Scientist: The target is an actinomycete methylated-DNA--protein-cysteine methyltransferase, or possibly one domain of it: MTQLDTAPARLSPAEPSVAEPPAASAVARLTTASPLGRIVVEGDGSAITRLEIERAGALSTDGLPDAPDDLTRRAVDQLGEYFSGSRHDIDVPVRLTGTRFQRAIWEGLRAIPFGATRSYGELGRDTGRATAGRAVGGAVGANPVPLIVPCHRVLASDQRITGYSAGDGVPTKVWLLDHEGIAHR

The starting binder is a nanobody, numbered straight along its chain: QVQLQESGGGLVQAGGSLRLSCAASGSIRSFISTDWDRQAPGKQRELVATITGIGITKYADSVKGRFTISRDNAKNTVYLQMNSLKPEDTAVYYCNASKYLGREGTERYWGQGTQVTVSS

The two are predicted to dock like this:
């Protein structure tokens, strides 16, 4: 059913009458080059909420302008330092939206230091959650902020790479593991 | 500062092959990309081929199917295999690479160039 009793147009009724938060398009966004391809970082003003590594030359944000703030600039600066080798971990606030299980897994990922790994089984057990490796792997792959939340530091118990959901997939993960000096199969 | 040194240029008959090499003084894996450009007399320099840090390749339409860019990360060397050469491939070929410098942005480094001459 349509909304037929629209207000008169002397002053646009859609115009905000009070300062309201910016629309969804006001999300802070900054795109940068990297050895992995382009990376876009997004935030809500107080925390980083998304990081995407281009895949096959494309980002989901192609056609959208960058709108940086201090936090996205700080994240991009630290990513540059990480890629140059002068920084091990990206230290910016993140906000991770997902199920309770996903958030528990993602918090476990954040504890894995540069150059170290956990197996999927270890990560599941350390978070006190499901013991099924498939569920843990699914949560790891759903990480909305790769690199900052280091999902590339998870391997099978025999050190095998079983997949990577960010960027161009396994080649991107191989690059990250080699960069950190992590042995892998 | 990154130094790039090309080799492998020369004179070759149409239909022939050459392999160009570009040796880097630093780790080529850490570059955003390494490219081969070429410049024929009286023409603008044009991109021929590119390979990214993770190994993704791209080519100019004029060389697709004939040229292959590749790399050896252990030797810090990028190659351009040029097959089925034509007189219009005659140019100085330049290796160049871009590196991310953080807040200072991106810097591009160039080799001195190597001449490729394809006789008909």
């Amino acid at each position: 059913m349509t909304q037929l009793d629209t207000a008169p147009a002397r002053l646009s009724p859609a115009e905000p009458s009070v300062a309201e938060p910016p629309a969804a398009s006001a999300v802070a966004r900054l795109t940068t080059a990297s050895p992995l391809g382009r990376i876009v970082v997004e935030g809500d003003g107080s925390a980083i909420t998304r990081l995407e590594i281009e895949r096959a030359g494309a980002l989901s944000t192609d056609g959208l302008p960058d709108a940086p703030d201090d936090l996205t600039r700080r994240a991009v600066d630290q990513l540059g330092e990480y890629f140059s080798g002068s920084r091990h971990d990206i230290d910016v606030p993140v906000r991770l939206t997902g199920t309770r299980f996903q958030r528990a897994i993602w918090e476990g990922l954040r504890a894995i230091p540069f150059g170290a790994t956990r197996s999927y089984g270890e990560l599941g057990r350390d978070t006190g959650r499901a013991t099924a490796g498939r569920a843990v792997g699914g949560a790891v792959g759903a990480n909305p902020v790769p690199l900052i939340v280091p999902c590339h530091r998870v391997l099978a118990s025999d050190q095998r790479i079983t997949g990577y959901s960010a960027g161009d997939g396994v080649p991107t993960k191989v690059w990250l593991l080699d960069h950190e000096g992590i042995a892998h199969r | 500062q990154v130094q790039l040194q090309e080799s492998g240029g020369g004179l070759v008959q149409a239909g022939g092959s050459l392999r160009l090499s570009c040796a880097a003084s630093g780790s080529i894996r850490s570059f955003i990309s390494t490219d081969w450009d070429r410049q024929a007399p009286g023409k603008q320099r044009e991109l021929v081929a590119t390979i990214t840090g993770i190994g993704i390749t791209k080519y100019a339409d004029s060389v697709k199917g004939r040229f292959t860019i590749s790399r050896d990360n252990a030797k810090n060397t990028v190659y351009l295999q040029m097959n089925s050469l034509k007189p219009e491939d005659t140019a100085v070929y330049y290796c160049n690479a871009s590196k991310y410098l953080g807040r200072e942005g991106t810097e591009r480094y160039w080799g001195q160039g190597t001449q490729v001459t394809v006789s008909s």

What does the site look like?

Colleague: On the target, it spans a strand and loop from Leu30 to Leu36, a helical surface from Arg73 to Ser84, and Asp168 with the nearby helix bearing Trp175 and Asp178. The nanobody's Arg29 rests on Trp175 and Asp178, its Ile32 on Ala33 and Ser34, and its Ile54 on Leu36, Asp168 and Trp175. Its Tyr100 hydrogen-bonds to Thr32 and lies against Gly80, while its Arg103 forms a salt bridge with Asp77. Nothing here is measured: structures and outcomes alike are predictions.

Scientist: Every swap is in the nanobody, then, and is judged against the current lead. What does Gly53→Val do in CDR2?

Colleague: It is strongly disfavored by the calculation. Gly53 just grazes the target's Pro35 and Trp175, and with valine no reliable pose emerges. There may be no room for a side chain.

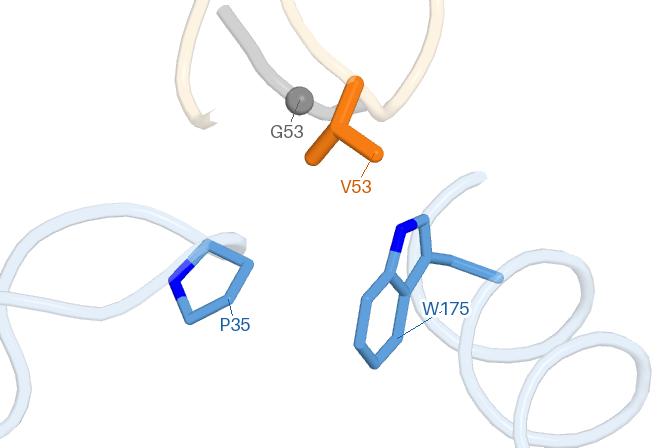
Gly53→Val near the target's Pro35 and Trp175, with the old side chain gray, the new one orange and target residues blue. The close-ups each come from a single predicted structure, whose polar contacts are dashed; the text goes by what most predictions agree on, which may be fewer bonds.

Scientist: What about Ile32→Val in CDR1 with Arg103→Val in CDR3?

Colleague: The pair is predicted to be beneficial and becomes the current lead. Val32 keeps the contacts with the target's Ala33 and Ser34. Val103 gives up the salt bridge but nestles against Arg73, Val76 and Asp77, hydrogen-bonding to Asp77 through its backbone. The pose shifts, and the nanobody's Tyr100 gains packing on Thr32 and a hydrogen bond to Val76's backbone. A compact side chain may fit this helix better than a long charged one, though either swap could be responsible.

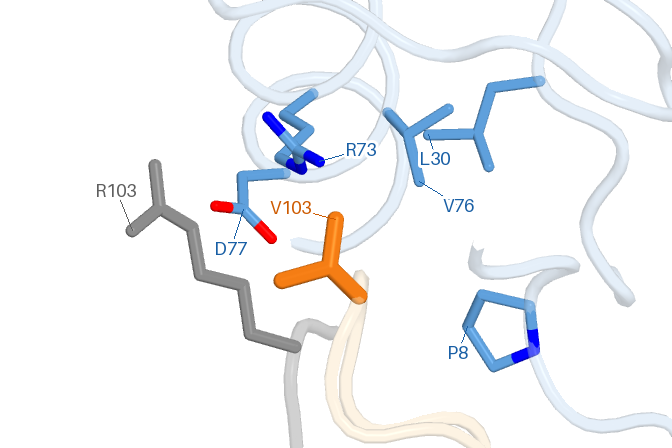
Arg103→Val by the target's Arg73, Val76 and Asp77, with the old binder laid onto the new pose.

Scientist: And Gly102→Tyr, next door in CDR3?

Colleague: That design is far less likely to bind, by the model. Gly102 skims the target's Thr32, Val76 and Asp77, whereas the tyrosine variant has no dependable pose. The loop probably runs too close to the helix to admit a ring.

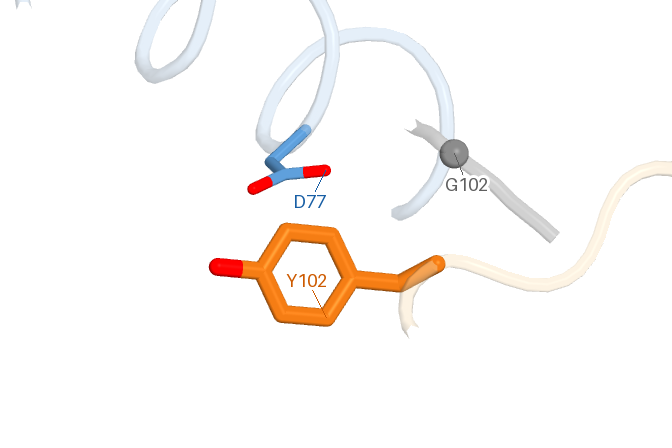
Gly102→Tyr near the target's Asp77, with the variant laid onto the earlier design's pose.

Scientist: How does Gly105→Trp fare, further along that loop?

Colleague: It is predicted to destabilize the complex greatly, leaving no convincing pose. Gly105 has no steady contact with the target, so lost contacts don't explain it. Perhaps the loop needs glycine's flexibility, or cannot house such bulk.

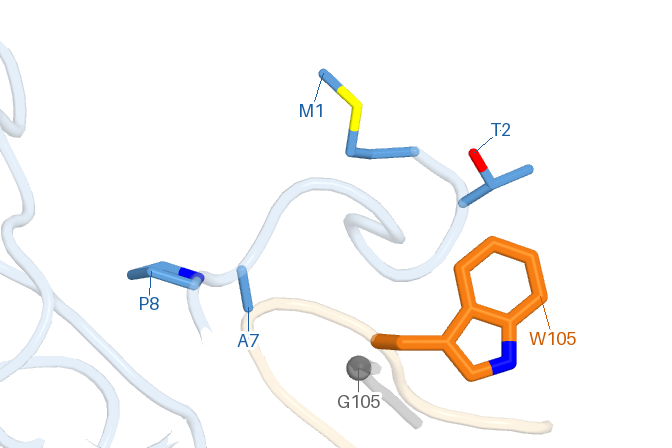
Gly105→Trp with the target's Met1, Thr2, Ala7 and Pro8.

Scientist: What comes of Ser33→Arg in CDR1?

Colleague: The calculation disfavors it heavily. Neither side chain engages the target consistently, but the pose moves. The nanobody's Val32 leaves Ala33 and its Val103 leaves Arg73, although its Tyr100 picks up Ser34. The harm appears to be indirect.

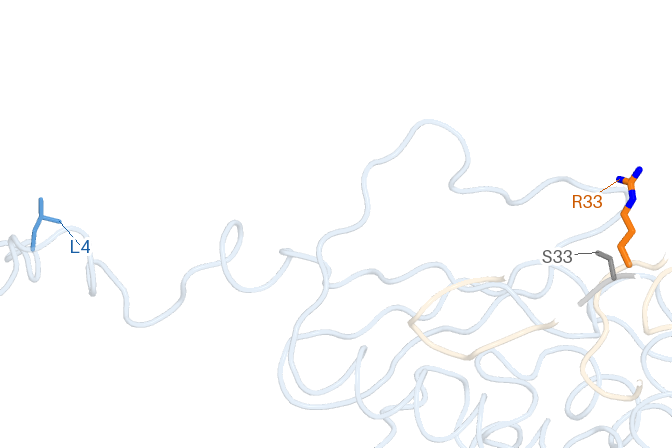
Ser33→Arg with the target's Leu4.

Scientist: Then Glu104→Ala, in CDR3?

Colleague: This is predicted to stabilize the complex, and it joins the current lead. The pose shifts, but neither residue makes a lasting contact with the target, so the cause is unclear. Removing a negative charge from a loop facing the target's Asp77 might help.

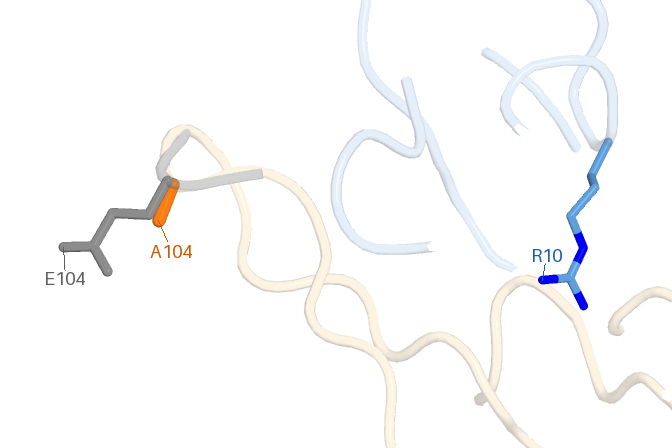
Glu104→Ala with the target's Arg10.

Scientist: What does the trial of Gly53→Thr show?

Colleague: It is predicted to be severely deleterious. Glycine's light touch on the target's Pro35 and Trp175 gives way to no trustworthy pose. Threonine is shaped like valine but polar, which suggests that adding a hydroxyl does not relieve the crowding.

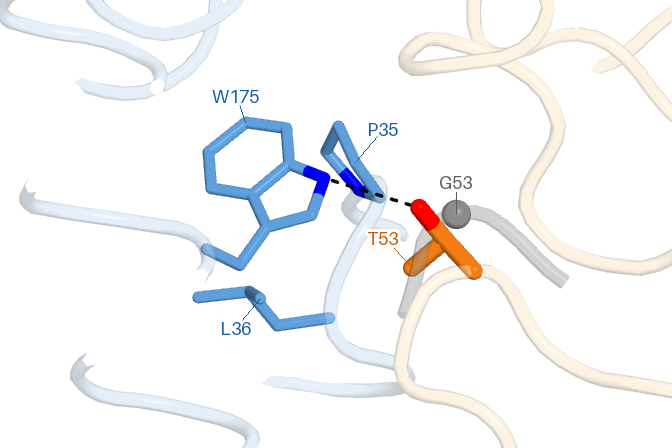
Gly53→Thr near the target's Pro35, Leu36 and Trp175.

Scientist: Suppose CDR3 takes Asn96→Asp and Gly102→Ala together?

Colleague: Binding becomes much less likely, by the model. Position 96 has no regular target contact either way. Ala102 settles against the target's Glu81, whereas glycine brushed Thr32, Val76, Asp77 and Gly80. The nanobody's Val103 loses Arg73, Val76 and its hydrogen bond to Asp77. Even a methyl group may displace the loop, but the new charge at 96 could also contribute.

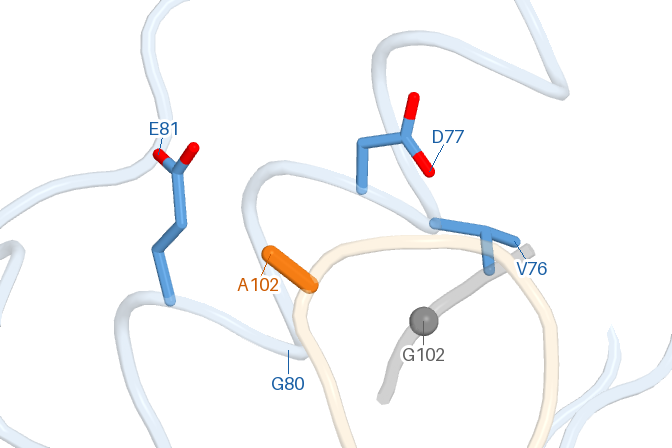
Gly102→Ala among the target's Val76, Asp77, Gly80 and Glu81.

Scientist: How about Val32→Asn in CDR1 with Arg108→Lys in CDR3?

Colleague: The calculation disfavors that pair. Asn32 still lies against the target's Ala33 and Ser34, and position 108 stays out of steady contact. In the shifted pose, the nanobody's Lys99 gains Ser84, but its Arg29 loses Asp178 and its Tyr100 lets go of Thr32. A polar amide may suit this spot less than valine does, though the swaps aren't separated.

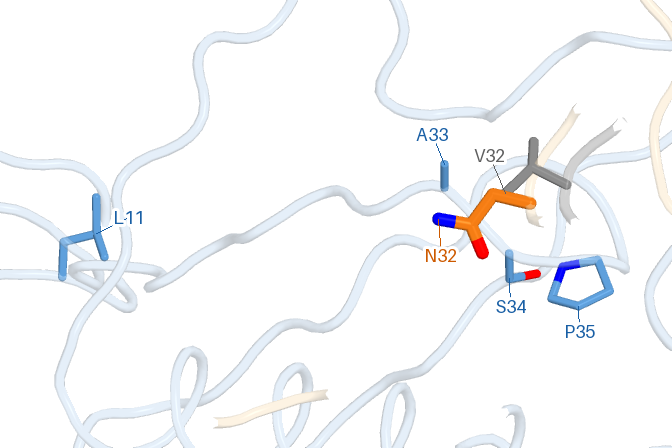
Val32→Asn beside the target's Ala33, Ser34 and Pro35.

Scientist: What happens with Ile54→Leu in CDR2 and Tyr100→Leu in CDR3?

Colleague: Together they are strongly favored by the calculation, and both enter the current lead. Leu54 does what isoleucine did, packing against the target's Leu36, Asp168 and Trp175 with a backbone-to-backbone hydrogen bond to Pro35. Tyr100 had touched Thr32, Ala33, Ser34, Gly80 and Phe83, and hydrogen-bonded to Thr32 and Val76. Leu100 keeps only Gly80, so the contacts offer no ready explanation. Perhaps the ring was an awkward fit despite its reach.

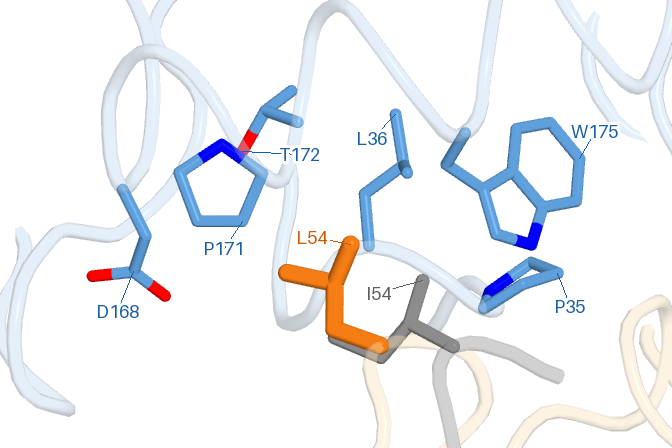
Ile54→Leu among the target's Pro35, Leu36, Asp168 and Trp175.

Scientist: And Gly53→Tyr on this background?

Colleague: A large destabilization of the complex is predicted. In the current lead, Gly53 makes its own backbone-to-backbone hydrogen bond with the target's Pro35. With tyrosine the model finds no credible pose, as expected if the two main chains must lie close together.

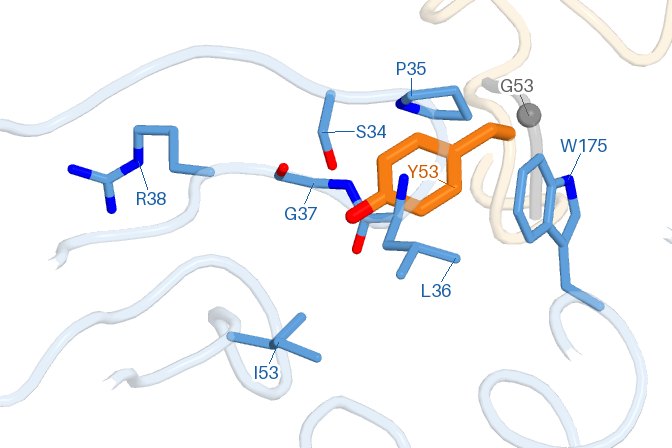
Gly53→Tyr near the target's Pro35, Leu36 and Trp175, with the variant laid onto the earlier design's pose.

Scientist: What of Gly53→Ser, combined with Thr106→Lys in CDR3?

Colleague: This variant is much less likely to bind, by the model. Gly53 was bonded to the target's Pro35 and Thr106 only brushed Ala33, but now the pose is unresolved. Serine may be too much for position 53, in line with the other swaps there, although the lysine could share the blame.

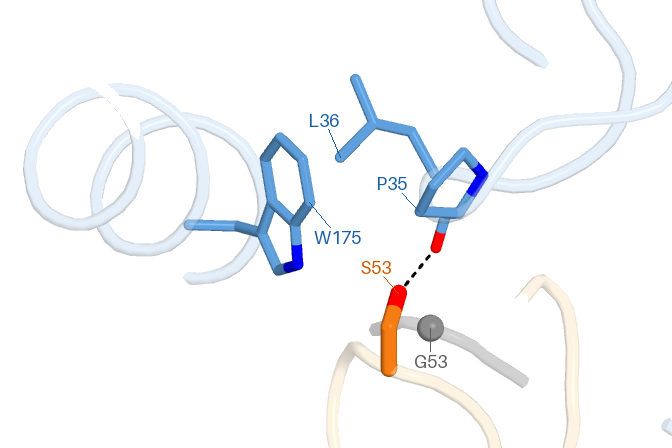
Gly53→Ser near the target's Pro35, Leu36 and Trp175.

Scientist: What if Leu54→Ile restores the original residue?

Colleague: The swap is predicted to be neutral, so the current lead keeps leucine. Despite a shift in pose, isoleucine makes the same contacts with the target's Pro35, Leu36, Asp168 and Trp175. This trial also separates the earlier pair: since either residue serves at 54, that large gain appears to come from Tyr100→Leu.

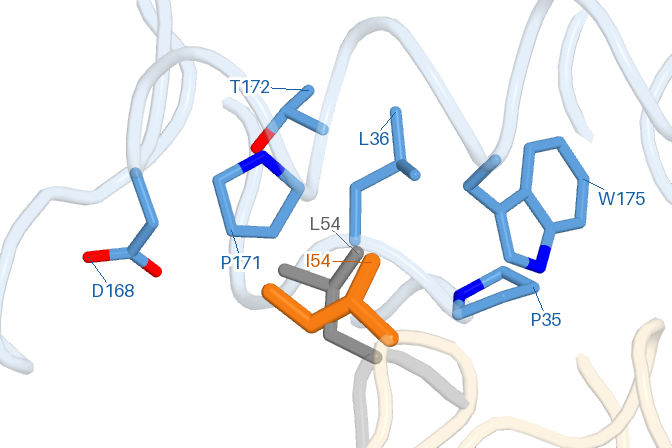
Leu54→Ile among the target's Pro35, Leu36, Asp168 and Trp175.

Scientist: How do Ser30→Ala in CDR1 and Leu54→Phe do?

Colleague: They are predicted to be highly deleterious. Ala30, like serine, only grazes the target's Pro35, Phe83 and Trp175. Phe54 keeps leucine's contacts and adds Pro171 and Thr172, while the pose moves. The ring may push the nanobody out of position, or the serine hydroxyl may be missed. Either way, added contacts don't guarantee a better prediction.

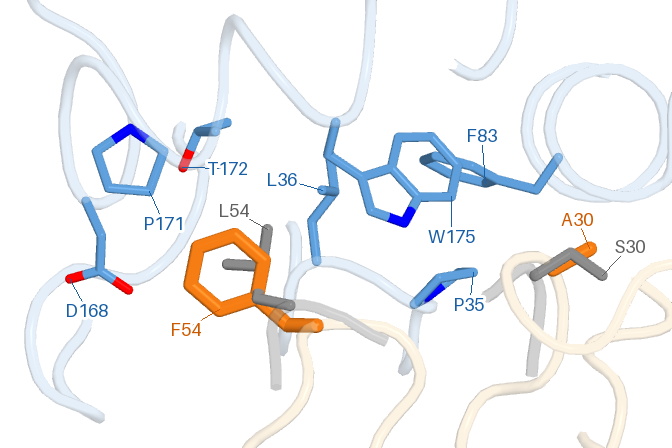
Leu54→Phe and Ser30→Ala, with the target's Pro35, Phe83, Pro171, Thr172 and Trp175.

Scientist: And Ser30→Leu together with Val103→Arg?

Colleague: The calculation comes out heavily against them. Leu30 reaches the target's Ser84, away from serine's neighbors. Arg103 merely skims Asp77, Gly80, Glu81 and Ser84, losing valine's hold on the helix without regaining the salt bridge. As the pose shifts, the nanobody's Arg29 loses its packing on Trp175, its Leu100 trades Gly80 for Pro35 and Phe83, and its Leu54 adds Thr172. That fits a preference for valine at 103, but Leu30 could also drive the rearrangement.

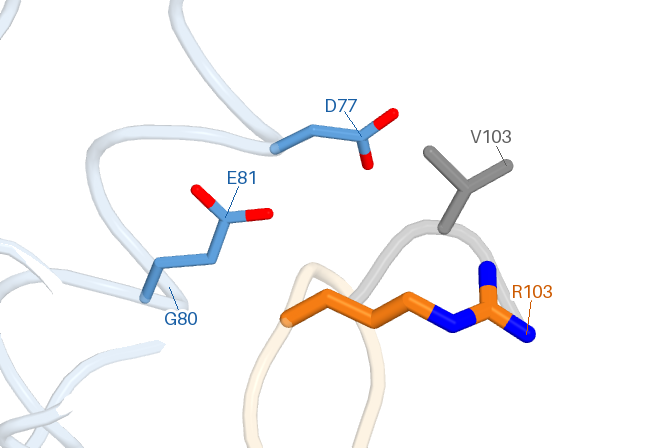
Val103→Arg by the target's Asp77, Gly80 and Glu81, with the old binder laid onto the new pose.

Scientist: What is the outcome for Ser30→Pro with Leu54→Gly?

Colleague: Binding is far less likely, by the model, and no clear pose remains. Glycine removes the side chain that covered the target's Leu36 and Trp175. Proline, where serine lightly met Pro35, Phe83 and Trp175, restricts the CDR1 backbone. Either might be enough.

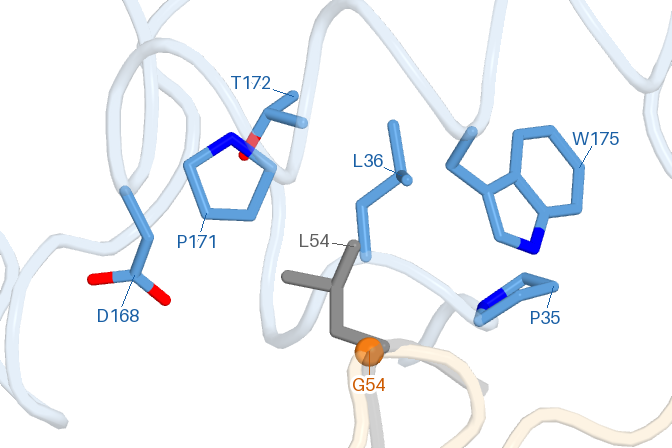
Leu54→Gly near the target's Leu36, Asp168 and Trp175, with the variant laid onto the earlier design's pose.

Scientist: How about Leu101→Tyr and Gly102→Arg in CDR3?

Colleague: They are predicted to destabilize the complex substantially. Tyr101 loses leucine's faint contact with the target's Gly80, and Arg102 only brushes Asp77. The pose shifts, taking the nanobody's Val103 off Val76 and moving its Leu100 from Gly80 to Ala33, Ser34 and Phe83. Crowding at 102 would fit the other swaps there, though Tyr101 may contribute.

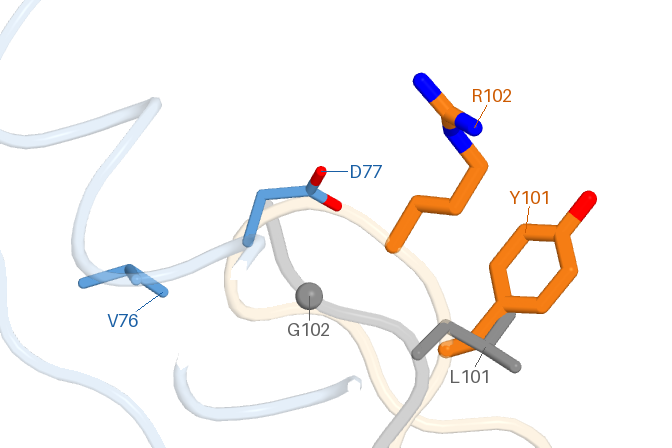
Gly102→Arg and Leu101→Tyr near the target's Val76 and Asp77.

Scientist: And Asp35→Tyr in CDR1 with Leu54→Gln?

Colleague: The pair is sharply disfavored by the calculation and yields no reliable pose. Glutamine puts a polar amide where leucine met the target's Leu36 and Trp175, plausibly a poor match. The nanobody's Asp35 has no stable target contact, but a ring there could disturb the neighboring loops, so the cause stays open.

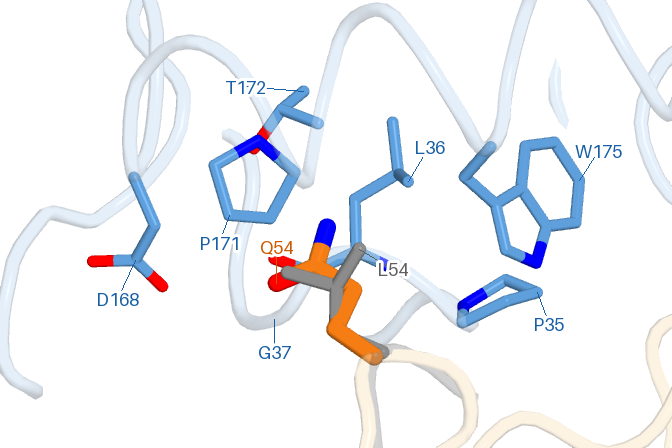
Leu54→Gln near the target's Leu36, Asp168 and Trp175, with the variant laid onto the earlier design's pose.

Scientist: Which design comes out best overall?

Colleague: The one carrying Ile32→Val, Ile54→Leu, Tyr100→Leu, Arg103→Val and Glu104→Ala. It is far more likely to bind than the starting design, by the model, and its interface is predicted with confidence. Its sequence is: QVQLQESGGGLVQAGGSLRLSCAASGSIRSFVSTDWDRQAPGKQRELVATITGLGITKYADSVKGRFTISRDNAKNTVYLQMNSLKPEDTAVYYCNASKLLGVAGTERYWGQGTQVTVSS

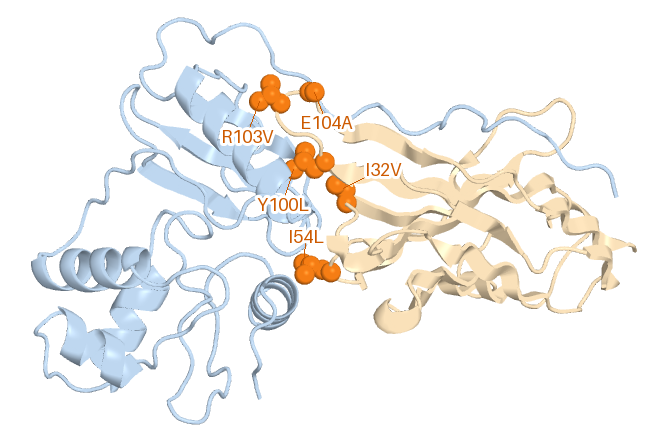
The whole final complex, with the target pale blue, the binder pale orange and the side chains that differ from the start as orange spheres.

Scientist: So what does this target want from a binder?

Colleague: The predictions favor modest aliphatic side chains and a close backbone approach. In CDR2, that means Gly53 and a leucine or isoleucine at 54, with both backbones bonding to the target's Pro35 and the side chain covering Leu36, Asp168 and Trp175. In CDR1, Val32 sits on the target's Ala33 and Ser34, while Arg29, never swapped, rests on Trp175 and Asp178 and hydrogen-bonds to Trp175 through its backbone.

In CDR3, they favor leucine over tyrosine at 100, against the target's Gly80, and alanine over glutamate at 104. Val103 lies on Arg73, Val76 and Asp77, though its benefit is seen only alongside another swap.

They argue against replacing the nanobody's Gly53 or Gly102, and against tryptophan at 105 or arginine at 33. Changing its Ser30, or putting phenylalanine, glycine or glutamine at 54, also looks risky, on evidence from paired swaps alone. Throughout, a snug fit seems to matter more to the predictions than extra contacts or a salt bridge.